# Reading substitutions in a minibinder against deoxyhypusine synthase

The target is deoxyhypusine synthase from an unclassified Candidatus Micrarchaeota, possibly one domain of it: MSMQIKPFDAKSSDITSIISGFSAMGGTARELHAGCRLALDMVRDDECTRLLSISGPAVAIGLKKLFIYSVNKGWFGTIITSGANIVHDLVDAHGGRHYIAQPGEPDALFRKKNFGRIGNIVIDMNDFAKVERTLARVLAPLDGRQIGISELLDAIGAKLPKGSLLRACHDKKVKVYSPGFQDSMLGLHLIFARKKPVIDAISDMPSLANKIYDSKRIGALMLGGGIPKHFAMGSTVLKEGLDYAVNITTGVEYDSSLSGAGLSEGISWKKVKGKYATIHGDYSILFPLLYTYLSANLK

The starting design is a 72-residue minibinder: MSFEELFYRVLRIAYEVMKNMPLSDDVEEAKRQIKDNLDIDVTDYETRAVIRLYQIFGSDEFIDFFDSLFGR

The predicted pose of the binder on its target:
């Protein structure tokens, strides 16, 4: 039956108390509490294969360190991310800089300086030549081999400095998948490289699906939607689905099932044994809060 | 057949069926749809996996997803 709404009581300022205070509220506050609790259960489950799915420009907006910390803490053994996040990790590793755009600055000014824009963020692309040299160094020893994109990303990570997400994943043996990578700026450079592997763009997804199928339990934290989320979820189709599913999304979505579950982002929540939570909001705000909750309650 | 071959087979079947028609969520009807469109016999297990793909994505999004990963 229904739980009574209890007004938030601002007695404490620590993250654990704040999130606990959300449990009897409505709105995104209640969702964040549920998502934090489920994420905590997922990370505490030593028998769970855990995926982190990252859509959108998460690295560019400033979340990179939290991903690195999550990797170093062993919270996720697999990351699925957009090609744009890979590009920005590489640019940042070679001295590229990200800036907050001033309100009203015209795009033409940025193009004149070889800068790109993503919303309120400006990115200096002048260091891409250094990225290309690093790629050439990675690709040449792989000449003649047939490898998947995940193996290529691992090889790239091995050549990056310690402040890089790909480097952290390499050091911790965390598999990185980037569906659609071949269509990114880096994919285009692969086409024109003289010494390079043959890229098997197909085998990564079936290989991940096999690992998921062999796992006792499977869980995912999904930041945004799009291709990374679809890749993560599609990889579960030969298994009974996720045991833990936490999604942070701004979208209003409809479940195609007849369950009556309401606004669900393409995920069927019908009669699966697993648990799920959707947090409706901007993950640039909500993921740092969720991360901080996890950090305060794990160790 | 290896697990990876089975997984790819399921994705390919779903792609070809969804290009032609909405997929039924009834296993027996979905098996008929697959046989009628592709002349392939499938198990109940394979059919349930194809139905799950439809439920996860819907047909238009799955076709776009498949093209993004495996198409030209």
């Amino acid at each position: 039956m229904s739980m009574q709404i209890k007004p938030f009581d601002a007695k404490s300022s620590d993250i654990t108390s704040i999130i606990s205070g959300f449990s009897a509220m409505g709105g995104t506050a209640r969702e964040l509490h549920a998502g934090c609790r489920l994420a905590l259960d997922m990370v505490r489950d030593d028998e769970c294969t855990r995926l982190l799915s990252i859509s959108g420009p998460a690295v560019a907006i400033g979340l990179k360190k939290l991903f690195i910390y999550s990797v170093n803490k062993g919270w996720f053994g697999t990351i699925i991310t957009s090609g744009a996040n890979i590009v920005h990790d590489l640019v940042d590793a070679h001295g590229g800089r990200h800036y907050i755009a001033q309100p009203g600055e015209p795009d033409a000014l940025f193009r004149k300086k070889n800068f790109g824009r993503i919303g309120n963020i400006v990115i200096d692309m002048n260091d891409f030549a250094k990225v290309e040299r690093t790629l050439a160094r990675v690709l040449a020893p792989l000449d003649g081999r047939q490898i998947g994109i995940s193996e290529l990303l691992d090889a790239i990570g091995a050549k990056l400095p310690k402040g890089s997400l790909l480097r952290a994943c390499h050091d911790k043996k965390v598999k990185v998948y980037s569906p659609g990578f071949q269509d990114s700026m880096l994919g285009l450079h692969l086409i024109f490289a003289r010494k390079k592997p043959v890229i098997d763009a197909i085998s990564d997804m079936p290989s991940l699906a096999n690992k998921i199928y062999d796992s006792k339990r499977i869980g995912a934290l999904m930041l945004g939607g799009g291709i990374p989320k679809h890749f993560a979820m599609g990889s579960t189709v030969l298994k009974e689905g996720l045991d833990y599913a936490v999604n942070i999304t701004t979208g209003v979505e409809y479940d195609s099932s007849l369950s009556g579950a309401g606004l669900s982002e393409g995920i069927s929540w019908k009669k699966v044994k697993g648990k799920y939570a959707t947090i409706h909001g901007d993950y640039s705000i909500l993921f740092p809060l969720l991360y901080t909750y996890l950090s305060a309650n794990l160790k | 057949m290896s697990f990876e071959e089975l997984f790819y087979r399921v994705l390919r079947i779903a792609y070809e069926v969804m290009k032609n028609m909405p997929l039924s969520d009834d296993v027996e009807e979905a098996k008929r749809q697959i046989k009628d469109n592709l002349d392939i016999d499938v198990t109940d297990y394979e059919t349930r996996a194809v139905i799950r793909l439809y439920q996860i994505f819907g047909s238009d999004e799955f076709i776009d997803f498949f093209d993004s990963l495996f198409g030209r």

The site is mostly helical. Binder helix 1 lies against target residues from I202 to Y213 and reaches L238. Helix 3 meets the target's M233, V237 and L238, while helix 4 covers a largely nonpolar patch that includes P179, M205, H230 and F231.

Every structure and outcome here is a computational prediction, untested by experiment. Each design is made from, and compared with, the best one so far, called the incumbent. All substitutions are in the binder.

## 1. I56L

I56, in helix 3, rests against the target's M233. What happens when its isomer leucine takes its place?

Predicted binding is reduced. L56 still meets M233, but the binder's F70 loses contact with target M205. The different branching may shift how the binder sits.

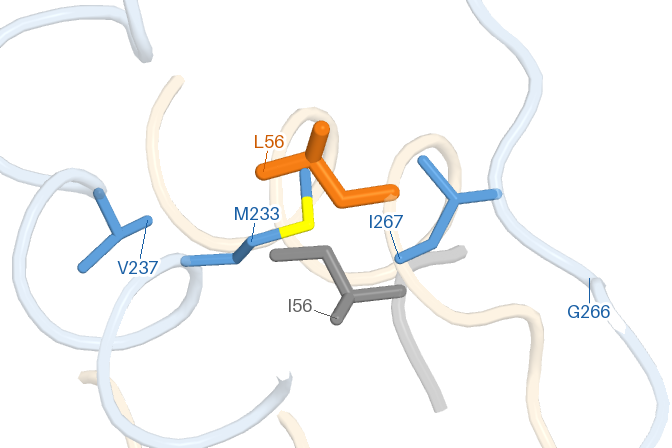
I56L beside target M233 and V237, with the old side chain gray, the new one orange and target residues blue. Each close-up shows one of several predicted models, with close polar atoms joined by dashes; the text counts only contacts that most of the models share.

## 2. V10M

V10, in helix 1, only grazes target L238. How does methionine fare here?

The substitution is predicted to impair binding, and the binder can no longer be placed reliably on the target. The longer side chain may lack room, though there are no dependable contacts to confirm this.

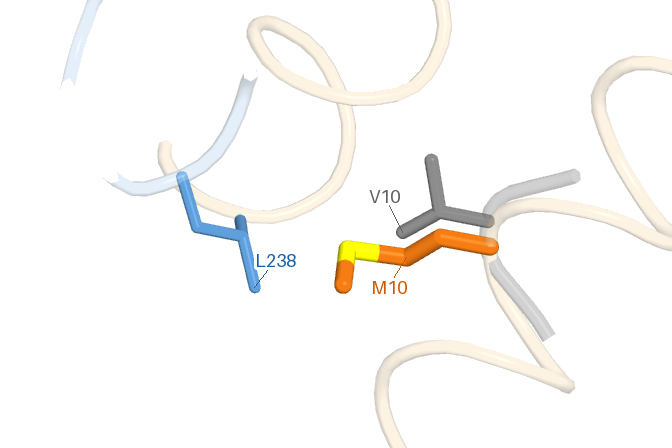
V10M with target L238.

## 3. Q55H

Q55, in helix 3, makes marginal contact with target S268. What does histidine do?

Predicted binding is essentially unchanged, so the incumbent stays. H55 lies against target K271, but this peripheral contact seems to add little.

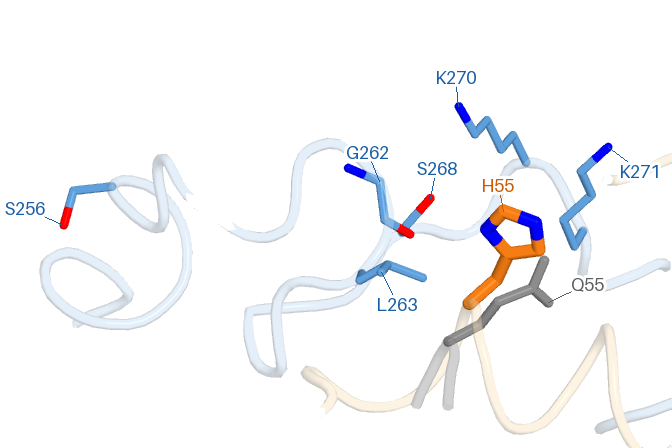
Q55H among target residues including S268, K270 and K271.

## 4. I56T

Threonine is branched like isoleucine, but smaller and polar. What follows when it replaces I56 against target M233?

Predicted binding is reduced. T56 keeps the contact with M233, so the likely cost is in its quality: threonine offers less nonpolar surface and brings a hydroxyl that is costly to bury.

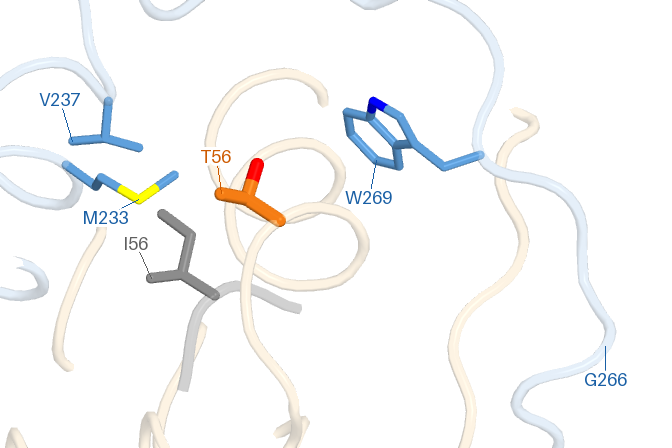
I56T near target M233, V237 and W269.

## 5. Q55F

What if Q55, which just brushes target S268, becomes phenylalanine?

This design is predicted to impair binding. F55 only skims target G262 and I267. Unlike glutamine or histidine, phenylalanine has no polar group, and it probably remains exposed without enough packing to compensate.

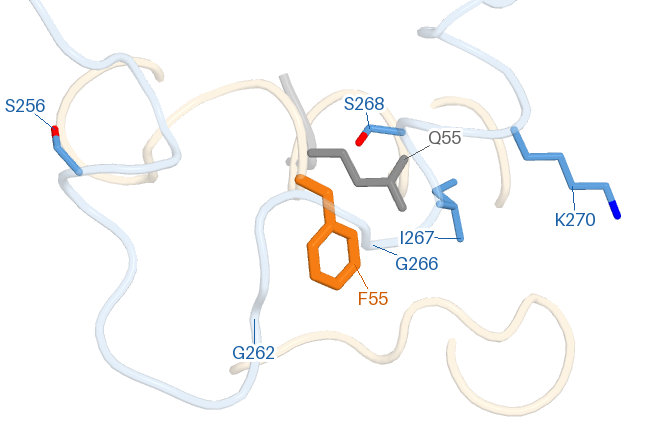
Q55F with target G262, I267 and S268.

## 6. L11E

L11, in helix 1, lightly touches target M205. How does glutamate compare?

Predicted binding is greatly reduced, and no reliable bound arrangement emerges. A plausible reason is that a charge beside this nonpolar patch must give up water without gaining a partner. Light contact does not necessarily make a position free to vary.

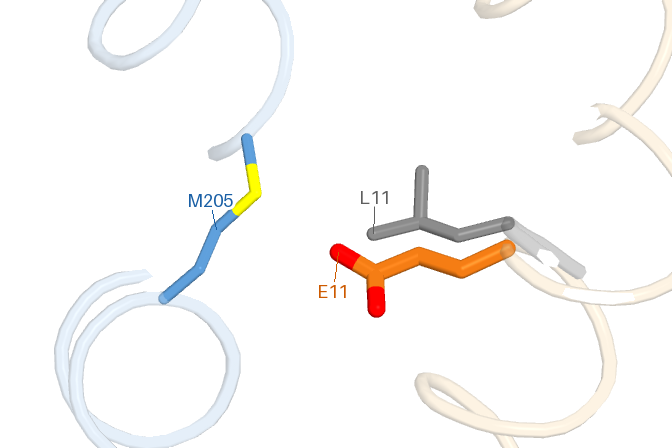
L11E next to target M205.

## 7. I56W

I56 has target M233 as its packing partner. What is the effect of tryptophan?

The substitution is predicted to improve binding greatly, and this design becomes the incumbent. W56 keeps M233 and extends to target T236, V237, E240 and G241. Elsewhere, binder L11 settles against target M205, and binder E61 meets target Y254. The broad indole ring probably covers surface that isoleucine, leucine and threonine are too small to reach.

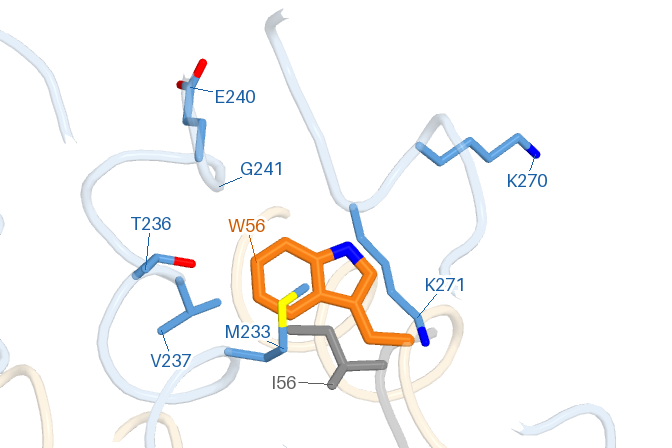
I56W with target M233, T236, V237, E240 and G241.

## 8. F7Y, F70Y and R72A

Binder F7 sits among target M205, P206, A209, G234, S235, V237 and L238. Binder F70 touches target I202 and M205, while the terminal R72 has no lasting contact. What happens when both phenylalanines become tyrosine and R72 becomes alanine?

Predicted binding falls sharply, leaving the binder's placement uncertain. Adding hydroxyls in nonpolar surroundings is a likely cause, especially at the enclosed F7, but the three substitutions cannot be separated.

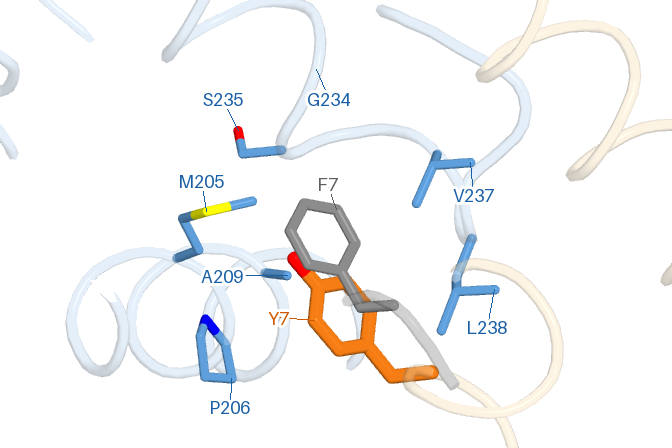
F7Y amid target M205, P206, A209, V237 and L238.

## 9. A49G, Q55I and W56I

In helix 3, A49 grazes target V237 and L238, Q55 brushes K271, and W56 covers M233, T236, V237, E240 and G241. How does a design with glycine at 49 and isoleucine at 55 and 56 fare?

Together they are predicted to impair binding severely. I56 reaches only target M233, while G49 and I55 make glancing contact with V237 and W269, respectively. Binder Y8 gains target I202, but F7 loses G234 and E61 loses Y254. Undoing the tryptophan substitution probably accounts for much of the loss, and glycine may also loosen the helix.

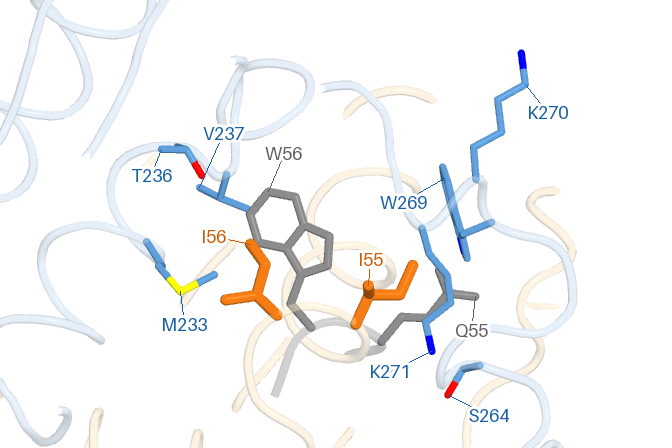
W56I and Q55I near target M233, V237, W269 and K271.

## 10. E4D, F57L and E61D

Binder E4 lies against target P206 and hydrogen-bonds to N210. Binder F57 touches target H230 and G234, and E61 touches H230 and Y254. What comes of shortening both glutamates to aspartate and replacing F57 with leucine?

Predicted binding is much reduced, with no trustworthy model of the complex. Each substitution preserves charge or nonpolar character, so lost reach or altered shape may be responsible, though no single position can be blamed.

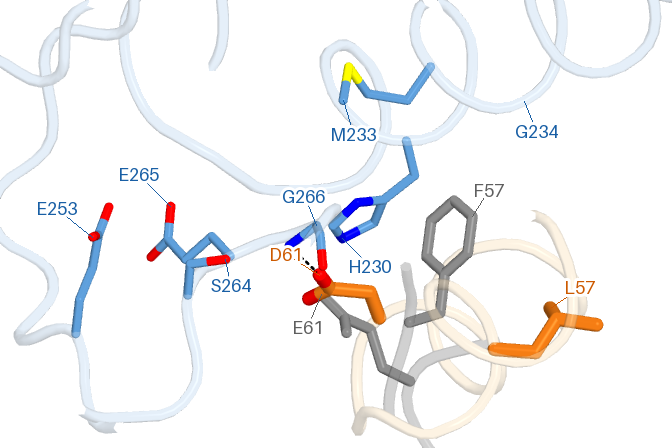
E61D and F57L with target H230, M233 and G234.

## 11. F7W, L11I and F70R

Binder F7, L11 and F70 all meet target M205, with F7 also lodged between P206, A209, V237 and L238, and F70 touching I202. What if they become tryptophan, isoleucine and arginine, respectively?

The combination is predicted to impair binding greatly, and the binder finds no convincing position. Tryptophan may crowd the space around position 7, and arginine brings charge to a nonpolar patch. Either could contribute, as could the new branching at 11.

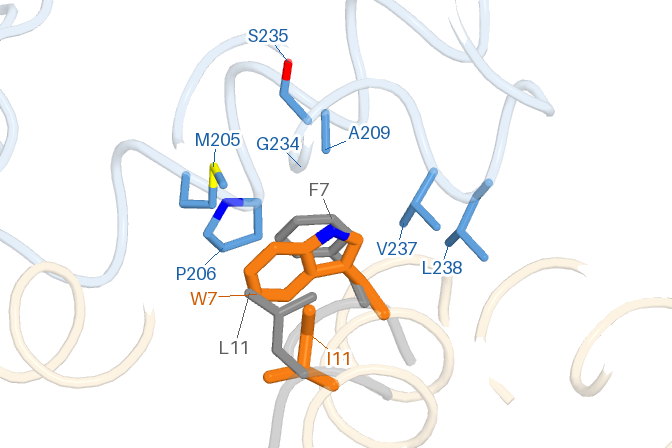
F7W and L11I beside target M205, A209 and L238.

## 12. E4A, F70I and R72L

Binder E4 touches target P206 and hydrogen-bonds to N210, F70 rests on I202 and M205, and R72 has no regular partner. What do alanine, isoleucine and leucine do in their places?

Predicted binding drops steeply, and the bound arrangement is too uncertain to read. Alanine cannot make the side-chain hydrogen bond, and isoleucine lacks the broad face of phenylalanine. Both are possible causes, but neither is tested alone.

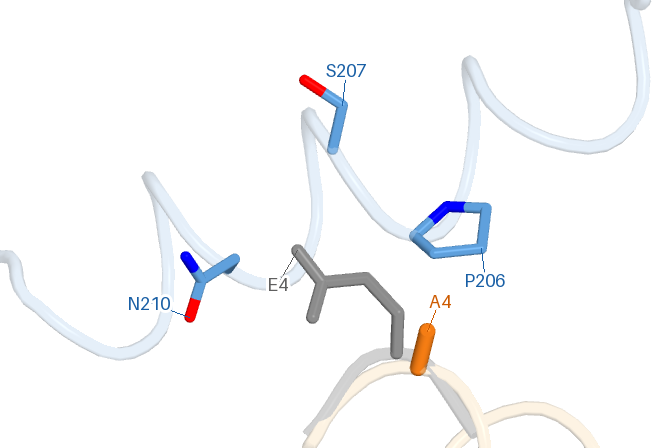
E4A with target P206, S207 and N210.

## 13. L69I

L69, in helix 4, contacts target P179, M205 and F231. How does isoleucine compare?

Predicted binding is improved, and L69I joins I56W in the incumbent. I69 retains only target P179. Meanwhile binder Y8 gains target I202, and binder E61 loses target Y254. These contacts do not readily explain the gain, though the binder may seat itself a little differently.

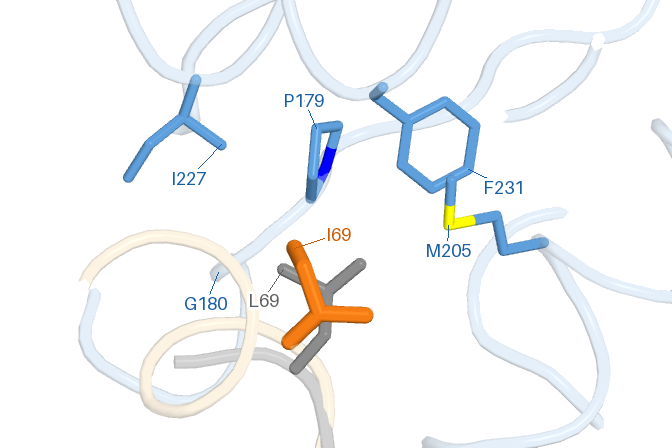
L69I near target P179, M205 and F231.

## 14. F65V, I69V and F70Y

In helix 4, F65 lies against target M205, I227, H230 and F231, I69 touches P179, and F70 meets I202 and M205. What follows from valine at 65 and 69 with tyrosine at 70?

This design is predicted to impair binding heavily and yields no dependable placement. The valines remove nonpolar bulk and favor helices only weakly, while tyrosine adds a hydroxyl. Together they may spoil the fit of helix 4.

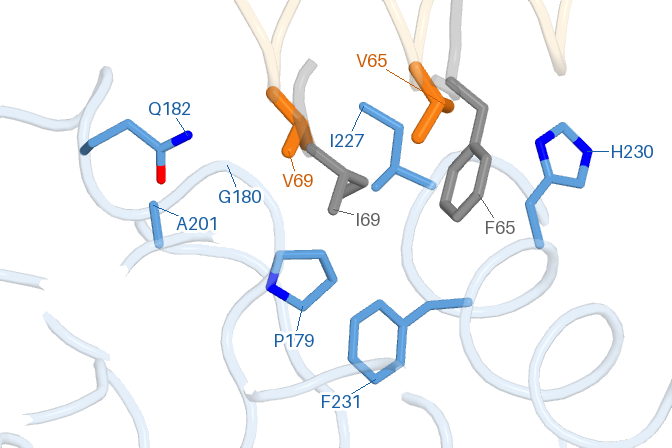
I69V and F65V, overlaid on the earlier design's pose, with target P179, I227, H230 and F231.

## 15. Y8L, D39G and D67E

Y8, in helix 1, touches target I202. Neither D39, in a binder loop, nor D67, in helix 4, has a steady contact with the target. What happens with leucine at 8, glycine at 39 and glutamate at 67?

The set is predicted to improve binding, and all three substitutions enter the incumbent. L8 contacts target P206 as well as I202, while G39 and E67 still have no steady partner. Leucine may fit this surface better, but glycine could ease the loop and glutamate could steady the helix, so the credit belongs to the group.

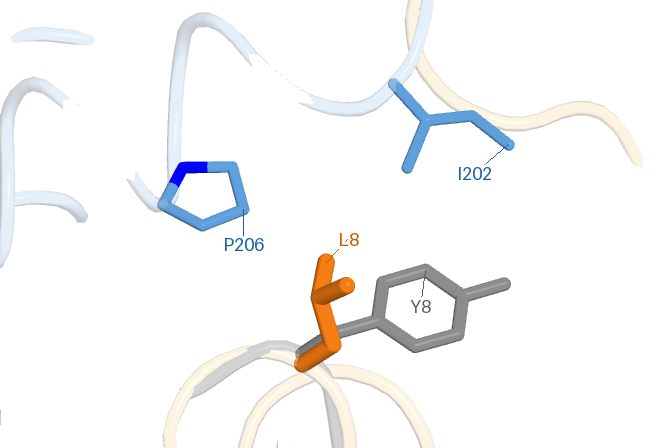
Y8L with target I202 and P206.

## 16. E4F, Q55Y and W56T

Binder E4 touches target P206 and hydrogen-bonds to N210, Q55 skims I267 and K271, and W56 now covers T236, V237, E240, G241 and K271. How do phenylalanine, tyrosine and threonine fare at these positions?

Predicted binding is greatly reduced. F4 meets target P206 and S207 without the bond to N210, Y55 leans on K271, and T56 forms a backbone-to-backbone hydrogen bond with S268. Binder F57 gains target M233, but binder R52 loses a salt bridge to target E240. The new contacts apparently cannot replace the tryptophan packing and the lost polar interactions.

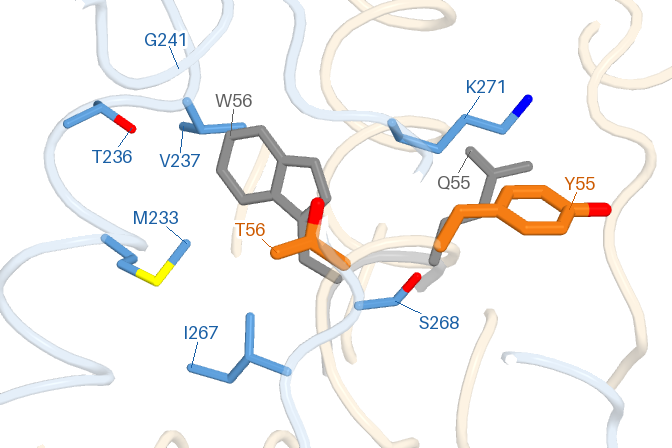
W56T and Q55Y among target T236, V237, S268 and K271.

## 17. L8V

Binder L8 spans target I202 and P206. What does the shorter valine do?

Predicted binding is about the same, and the incumbent keeps leucine. V8 touches only P206, which suggests that reaching I202 from this position is dispensable.

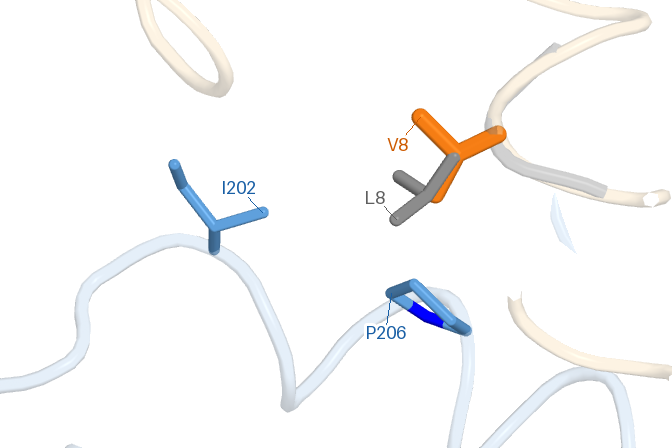
L8V beside target I202 and P206.

## The resulting design

The best design overall is design 15, which carries Y8L, D39G, I56W, D67E and L69I. Its predicted binding is greatly improved over the start, and its interface is modelled with confidence.

Its sequence is: MSFEELFLRVLRIAYEVMKNMPLSDDVEEAKRQIKDNLGIDVTDYETRAVIRLYQWFGSDEFIDFFESIFGR

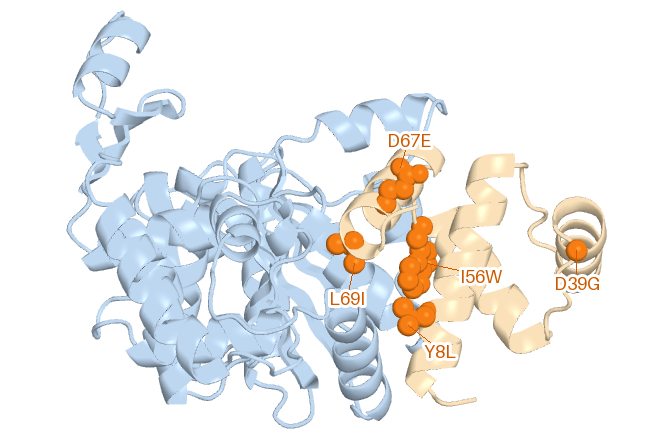
The whole final complex, with the target pale blue, the binder pale orange and side chains that differ from the start as orange spheres.

## What this target wants from a binder

The predictions favor a broad nonpolar face with a few polar anchors. The clearest preference is for tryptophan at binder position 56, covering the target surface around T236, V237, E240 and G241. Isoleucine is favored over leucine at 69, beside target P179, and leucine or valine serves about equally at 8.

Binder F7, L11, F65 and F70 gather around target M205, while F3, L6, L53 and F57 extend the nonpolar face. Binder E4 hydrogen-bonds to target N210, Y45 and R52 bond to the backbone of target L238 and V237, and R52 also pairs with target E240. The models support keeping these residues, although most are changed only in combination or not at all.

The predictions disfavor a negative charge at binder position 11, methionine at 10, phenylalanine at 55 and smaller side chains at 56. They also disfavor combinations that shrink the interface phenylalanines or make them more polar, even when each substitution looks conservative.